# Mutating a minibinder against a death-on-curing family toxin

The target was a type II toxin-antitoxin system death-on-curing family toxin from Sphingobium.

Target sequence: MPSEIFWLQPDDVIELHESGLQAFGGPSGIRDANLLHSALVAPWQLHSYNGENDILKLALRLCLRIAKNHPFIDGNKRAALGSMIEFLNINGHDLDPFLDAELTSIKRDIAPGTTMLSDLIKRLAAGETTEEEAYDFLRTLLTPFEFAEEHQASGTDGT

Starting binder sequence: MREKRLKPYLKRLRKKADPEEREFLEVFIKEFEKNGSFDPDFAIKFLRFFIIHRFGEHFPELR

Backbone model:
């Protein structure tokens, strides 16, 4: 039986984007509401019409479409990454920022102040990487969190 | 349904949270344990708080 998938609505992305502007600054506003709607529909279409059930692939499709469609005046990459994280979280997954930092610390040729994840989001927005390449990196950061609590509490050796 | 996925996530955030985040998380977790559920709109706002906090620590350059 397939798990129920929980989808983001336009207001979820708009509210997350506004929270990012409050914290980090930048001009507000939606540049094109149709592009925002299109970005939100894309992962649903991938699931419903193409049978995609991989939560990370659905989250990545959302991230890519927000980053490339540029629906906001500013903060589009932040909204893209934040929406991907929120989508993953409400569907039982997380991206590990501490592992991203560790992998970044051993990588040569990375710009100061950039992590592997932030660089990936910039390259997705610029059309400089593929969904397949992005997926391959992102799954190394992906952790399912509902297993750890339930298994540890029951006394099962399940790490 | 959102509740079933949010509770384990909030508990994981508590393990990784700094003291300020933990104080806010404890309010949510106590209400969930007392009532058996969260108000979904309130839980989502706390989720966004932790997403934004992590952006400040890990991705401050990203626009």
């Amino acid at each position: 039986m397939p798990s129920e998938i929980f989808w983001l609505q336009p207001d979820d992305v708009i509210e997350l984007h506004e929270s990012g502007l409050q914290a980090f600054g930048g001009p507000s506003g939606i540049r094109d509401a149709n592009l925002l709607h299109s970005a939100l529909v894309a992962p649903w279409q991938l699931h419903s019409y193409n049978g995609e059930n991989d939560i990370l692939k659905l989250a990545l499709r959302l991230c890519l479409r927000i980053a490339k469609n540029h629906p906001f005046i500013d903060g589009n990459k932040r909204a893209a990454l934040g929406s991907m994280i929120e989508f993953l979280n409400i569907n039982g997954h997380d991206l590990d920022p501490f592992l991203d930092a560790e992998l970044t610390s051993i990588k040569r040729d990375i710009a100061p102040g950039t992590t592997m994840l932030s660089d990936l989001i910039k390259r997705l927005a610029a059309g400089e990487t593929t969904e397949e390449e992005a997926y391959d990196f992102l799954r190394t950061l992906l952790t399912p969190f509902e297993f750890a609590e339930e298994h540890q509490a029951s006394g099962t050796d399940g790490t | 349904m959102r509740e079933k996925r949010l509770k384990p996530y909030l508990k994981r955030l508590r393990k990784k949270a700094d003291p300020e985040e933990r104080e806010f998380l404890e309010v949510f977790i106590k209400e969930f344990e007392k009532n058996g559920s969260f108000d979904p709109d309130f839980a989502i706002k706390f989720l966004r708080f932790f997403i934004i906090h992590r952006f400040g620590e890990h991705f401050p350059e990203l626009r």

All structures and outcomes described here are model predictions, not experimental results.

Design 1. In silico, K15D+L62V lowered affinity for the target. Binder K15, in helix 1, had made no lasting contact, whereas L62, in the C-terminal loop, had nestled against target K77, L81, S118, I121 and K122. A shorter valine may have underfilled that site, but the variant could not be placed reliably. The parent sequence was kept.

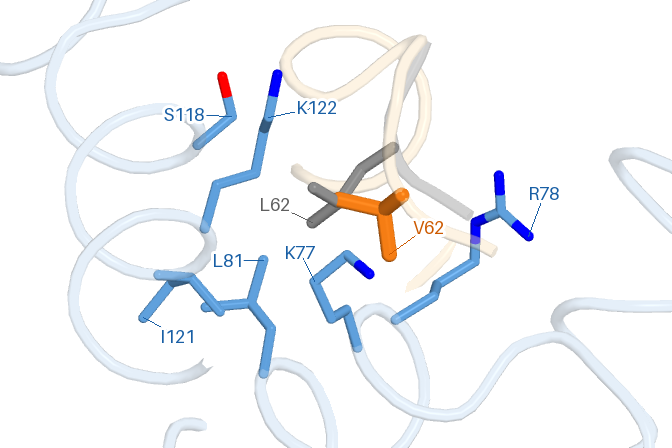
L62V near target L81, I121 and K122, with the old side chain gray, the new one orange and target residues blue. Dashes in these pictures mark polar contacts in a single prediction; the discussion ignores those that don't recur across predictions.

Design 2. I52F was a probable improvement in modelled binding. In binder helix 3, isoleucine had rested on target L16, S19 and F24; phenylalanine kept these partners and reached G20. Glycine leaves room on a helix surface, which the larger ring plausibly filled. This became the parent sequence.

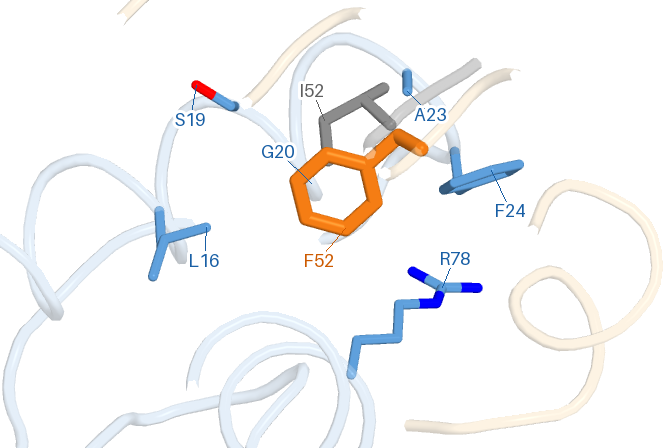
I52F beside target L16, S19, G20 and F24.

Design 3. R5M+E61T+L62E was predicted to disfavor binding and was dropped. In binder helix 1, M5 added target F147 to its neighbors F6 and I90. At the end of helix 3, T61 lost the hydrogen bond to target S118 and the salt bridge to K122. Binder E62 gave up leucine's packing and put a negative charge near target D74, a likely source of repulsion.

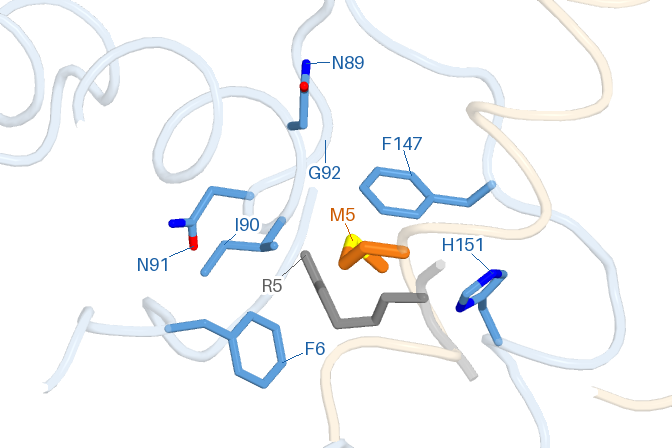
R5M near target F6, I90 and F147.

Design 4. Predicted binding with K16R+R54N+L62N worsened sharply, and no reliable pose emerged. Binder K16, in helix 1, had only grazed target D94, but R54, in helix 3, had formed a salt bridge with it and lain against P97. The asparagines removed that charge and the greasy L62 side chain; either loss could have mattered. The parent sequence stayed.

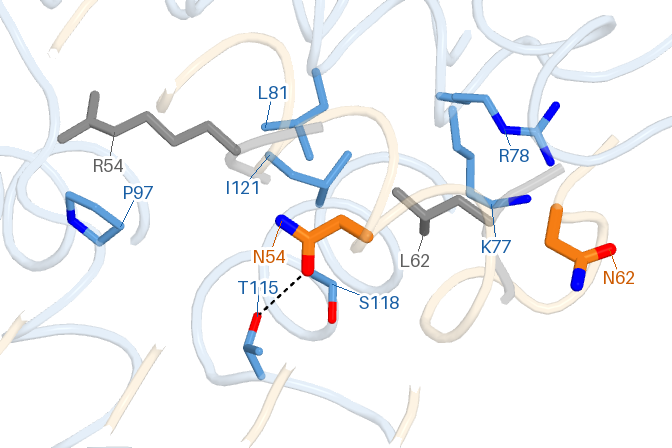
L62N and R54N with target K77, L81, P97 and I121.

Design 5. E61S+R63N brought computed binding down relative to the parent sequence and was discarded. Binder S61 still hydrogen-bonded to target S118, but a backbone hydrogen bond replaced the salt bridge to K122. At the binder's C terminus, N63 lost arginine's salt bridge to target D74, and its backbone pairing moved from K77 to N76. Either missing charge pair could have been responsible.

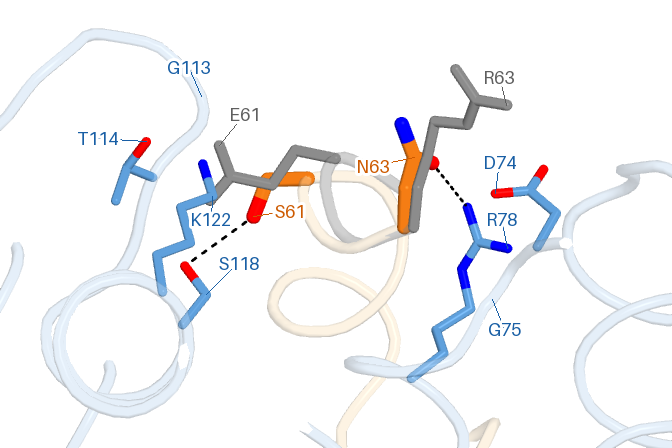
R63N and E61S near target D74, S118 and K122.

Design 6. In silico, R12Q+I51K+R63K reduced affinity, leaving the pose uncertain and the parent sequence in place. Binder R12, in helix 1, had paired with target D94, and I51, in helix 3, had packed against I85 and E86. Lysine might have preserved the pairing of binder position 63 with target D74, but was probably a poor substitute beside nonpolar I85.

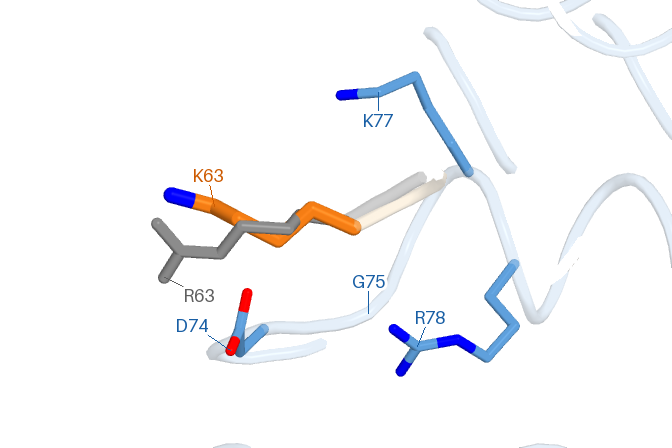
R63K near target D74 and K77.

Design 7. Y9Q+K16Y+H58F was a large probable impairment of modelled binding and was rejected. Binder Y9, in helix 1, had hydrogen-bonded to target N89 and D94 while leaning on F145, a double role that glutamine would struggle to fill. Phenylalanine could not make the hydrogen bonds from binder H58, in helix 3, to target T115 and the P97 backbone. No dependable pose was available to apportion blame.

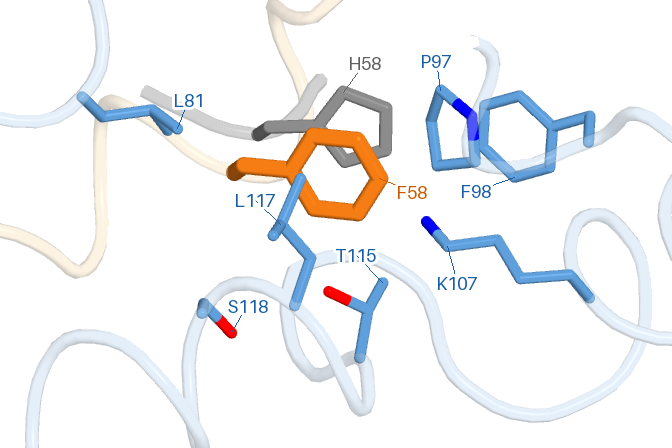
H58F near target P97, T115 and L117.

Design 8. R5E+G56W was predicted to work against binding and was not kept. Binder R5 had lain on target F6 and I90, a nonpolar patch likely to suit glutamate poorly. G56, in binder helix 3, had just brushed target F24, and tryptophan may have crowded it. Both ideas remained tentative because the pose was uncertain.

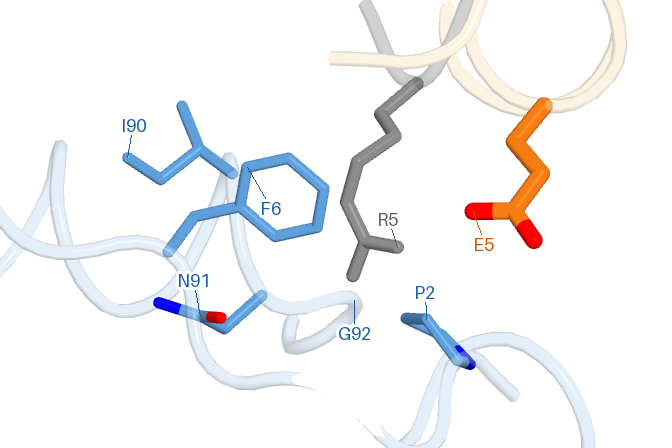
R5E, laid onto the parent sequence's pose, near target F6 and I90.

Design 9. Predicted binding with M1S+K4R+R5V+H58V improved, and all four mutations were carried forward. Binder S1 largely let go of target F6, R4 gained a salt bridge to E150, and V5 touched F6, I90 and F147. Binder V58 traded histidine's hydrogen bonds for packing against target T115, L117 and S118. Compact nonpolar side chains plausibly suited both valine sites, though no single mutation could be credited.

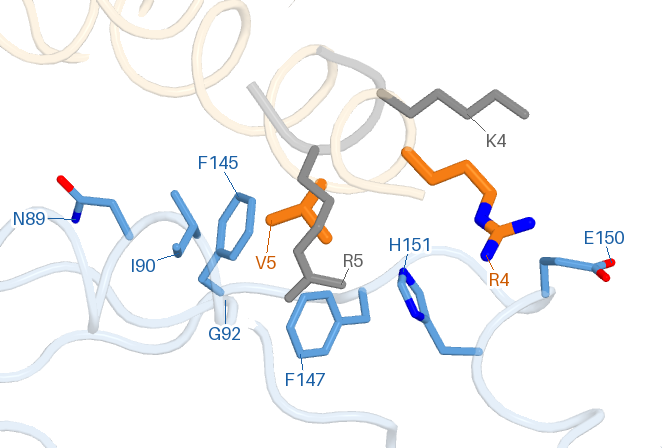
R5V and K4R near target I90, F147 and E150.

Design 10. K16R+F55D sent computed binding far below that of the parent sequence, which was retained. Binder K16 had by then been bridging to target D94 and D96, and F55, in helix 3, had sat among I85, L95, P97 and L117. Neither replacement held a contact, and the binder shifted. Putting a charged aspartate in place of a ring in such a hydrophobic site was the likelier cause.

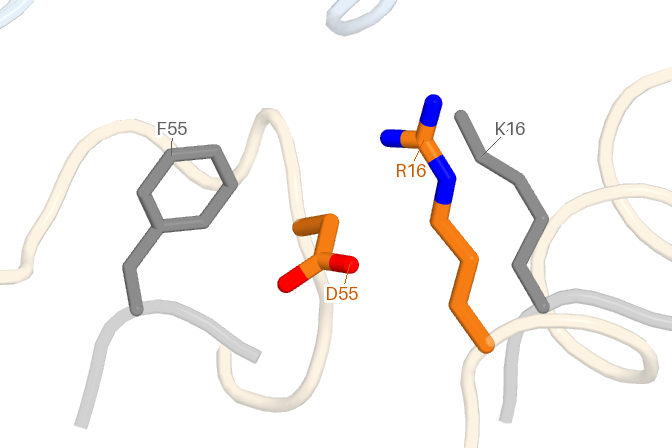
F55D and K16R, with the old binder laid onto the new pose and no target residue near enough to draw.

Design 11. In silico, K16Q+E61S left affinity about the same, and the parent sequence stood. Binder Q16 lost both salt bridges to target D94 and D96, while S61 kept the hydrogen bond to S118. Those bridges therefore seemed dispensable, as exposed charge pairs often are, which strengthened the case against F55D in design 10.

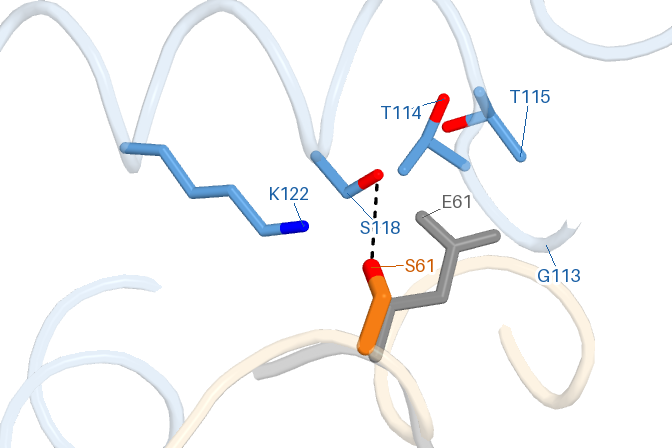
E61S near target T115, S118 and K122.

Design 12. R2L was a probable wash for modelled binding and was not adopted. At the start of binder helix 1, arginine had only skimmed target F6, W7 and D12, while leucine settled onto F6 and I90. The chemistry looked better matched, but contacts from binder F59 to target I85 and from binder E61 to the T115 backbone disappeared, perhaps offsetting any gain.

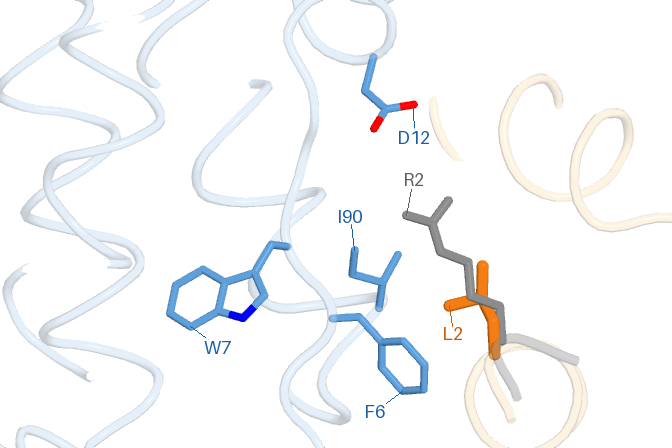
R2L near target F6, W7, D12 and I90.

Design 13. E61S alone had a neutral predicted influence on binding, so the parent sequence remained. Serine lost glutamate's contacts with target T114 and T115, but kept the S118 hydrogen bond and added a backbone one with K122. A small polar residue apparently sufficed. This pointed to R63N as the trouble in design 5, although the parent sequence had since changed.

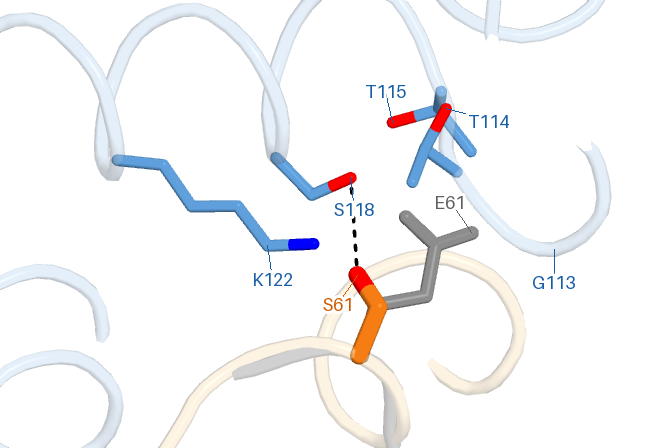
E61S beside target T114, T115, S118 and K122.

Design 14. Predicted binding with F52S+E57G+V58A+F59Y worsened greatly; the variant had no trustworthy pose and was dropped. All four mutations lay in binder helix 3. Serine and alanine shrank packing side chains, and glycine may have loosened the helix. Binder F59 had fitted among target F24, R78, L81, G82 and I85, where an added hydroxyl might have found no room.

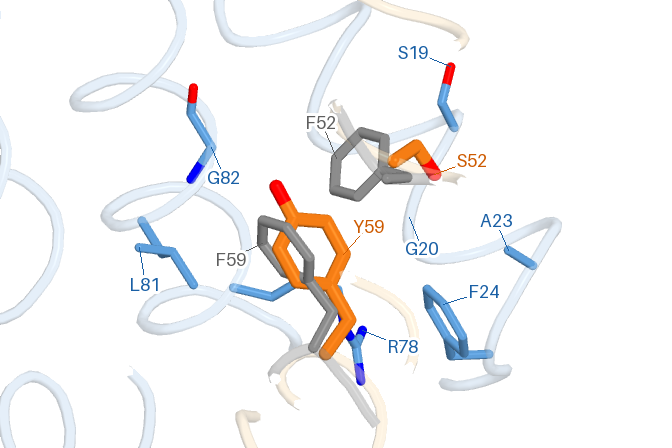
F59Y and F52S near target G20, F24, L81 and G82.

Design 15. R2L+G56E+E61S raised computed binding above that of the parent sequence and replaced it. Binder L2 and S61 made the contacts seen when each had been neutral alone, implicating G56E or the combination. Like glycine, binder E56 scarcely reached target F24, so the contacts did not explain the gain. Glutamate favors helices more than glycine does and may have steadied helix 3.

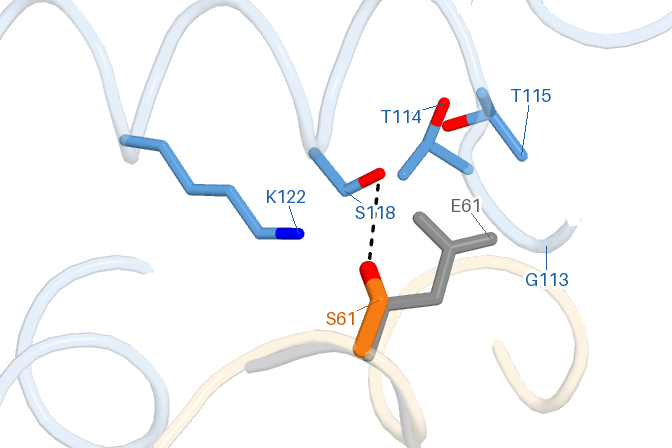
E61S with target G113, T114, S118 and K122.

Design 16. In silico, R12H+I44L raised affinity, and both mutations were kept. Binder H12 gave up a salt bridge to target E150, stayed against F145 and hydrogen-bonded to D94. A polar ring may have suited this meeting of aromatic and acidic residues. L44, in binder helix 3, made only glancing contacts, much as isoleucine had, but its share was not tested separately.

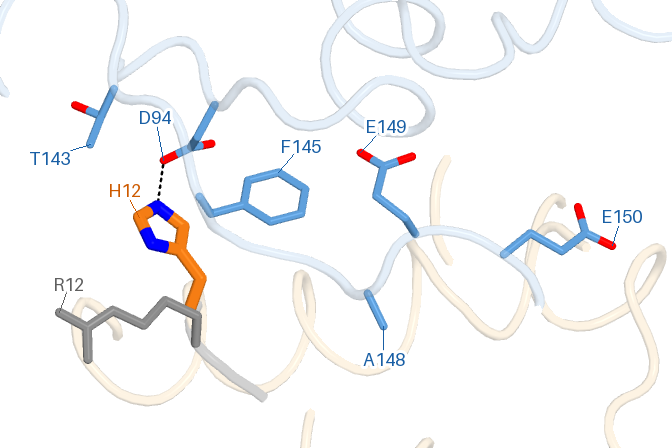
R12H near target D94, F145 and E150.

Design 17. P8N+F32Y was a probable improvement in modelled binding and became the parent sequence. Binder P8 had touched target F147; N8 instead lay against F145 and hydrogen-bonded to E146, which also paired with binder R4. Removing proline may also have regularized helix 1. Position 32, in binder helix 2, made no lasting target contact either way, so any effect there was presumably indirect.

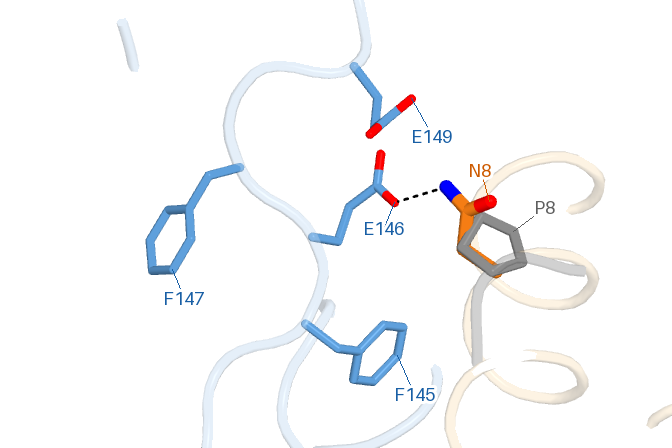
P8N beside target F145, E146 and F147.

Design 18. L47V+P60K was predicted to disfavor binding and was set aside. In binder helix 3, V47 gained a contact with target N89. Binder K60 still touched target F24 but lost the backbone hydrogen bond to R78, and binder R63 lost its backbone pairing with G75. Proline may have shaped the tail for these bonds, though valine's weaker helix preference could also have contributed.

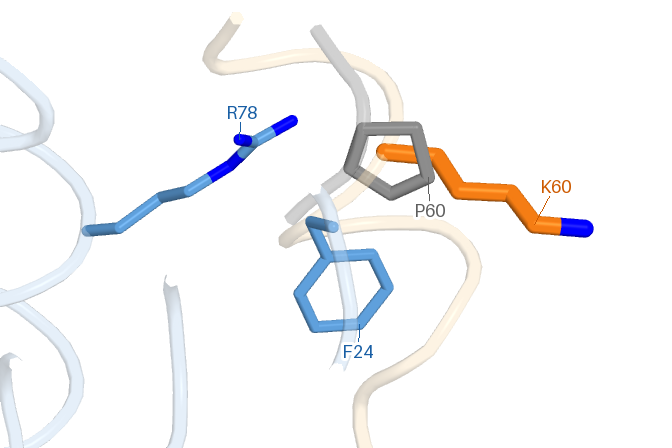
P60K near target F24 and R78.

Design 17 was the best overall and was predicted to bind far better than the starting binder, with a confidently modelled interface. It carried M1S+R2L+K4R+R5V+P8N+R12H+F32Y+I44L+I52F+G56E+H58V+E61S.

Final binder sequence: SLERVLKNYLKHLRKKADPEEREFLEVFIKEYEKNGSFDPDFALKFLRFFIFHRFEEVFPSLR

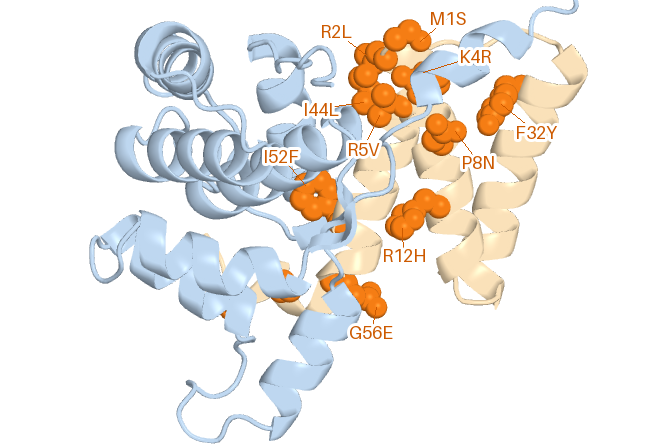
The final complex, with the target pale blue, the binder pale orange and side chains that differ from the start as orange spheres.

The predictions favored a hydrophobic face on binder helix 3. The clearest evidence was for F52 over target L16, G20 and F24. Beside it, binder F55 and F59 supplied rings against the nonpolar surface around target L81, I85 and L95, supported by aliphatic I51 and V58. The favored tail kept P60, a leucine at 62 against target L81 and I121, and an arginine at 63 for D74; serine sufficed at 61.

On helix 1, the predictions favored nonpolar L2 and V5 near target I90, and hydrogen-bonding N8, Y9 and H12 around target D94, F145 and E146. Binder R48, never mutated, paired with target D12, E15 and E86, and binder R54 with D94, whereas the K16 salt bridges seemed optional. Most mutations were tested in groups, so these assignments remained inferences. The predictions argued for avoiding charges at binder positions 51, 55 and 62, smaller side chains at 52 and 62, and disruption of the tail's backbone hydrogen bonds to target G75 through R78.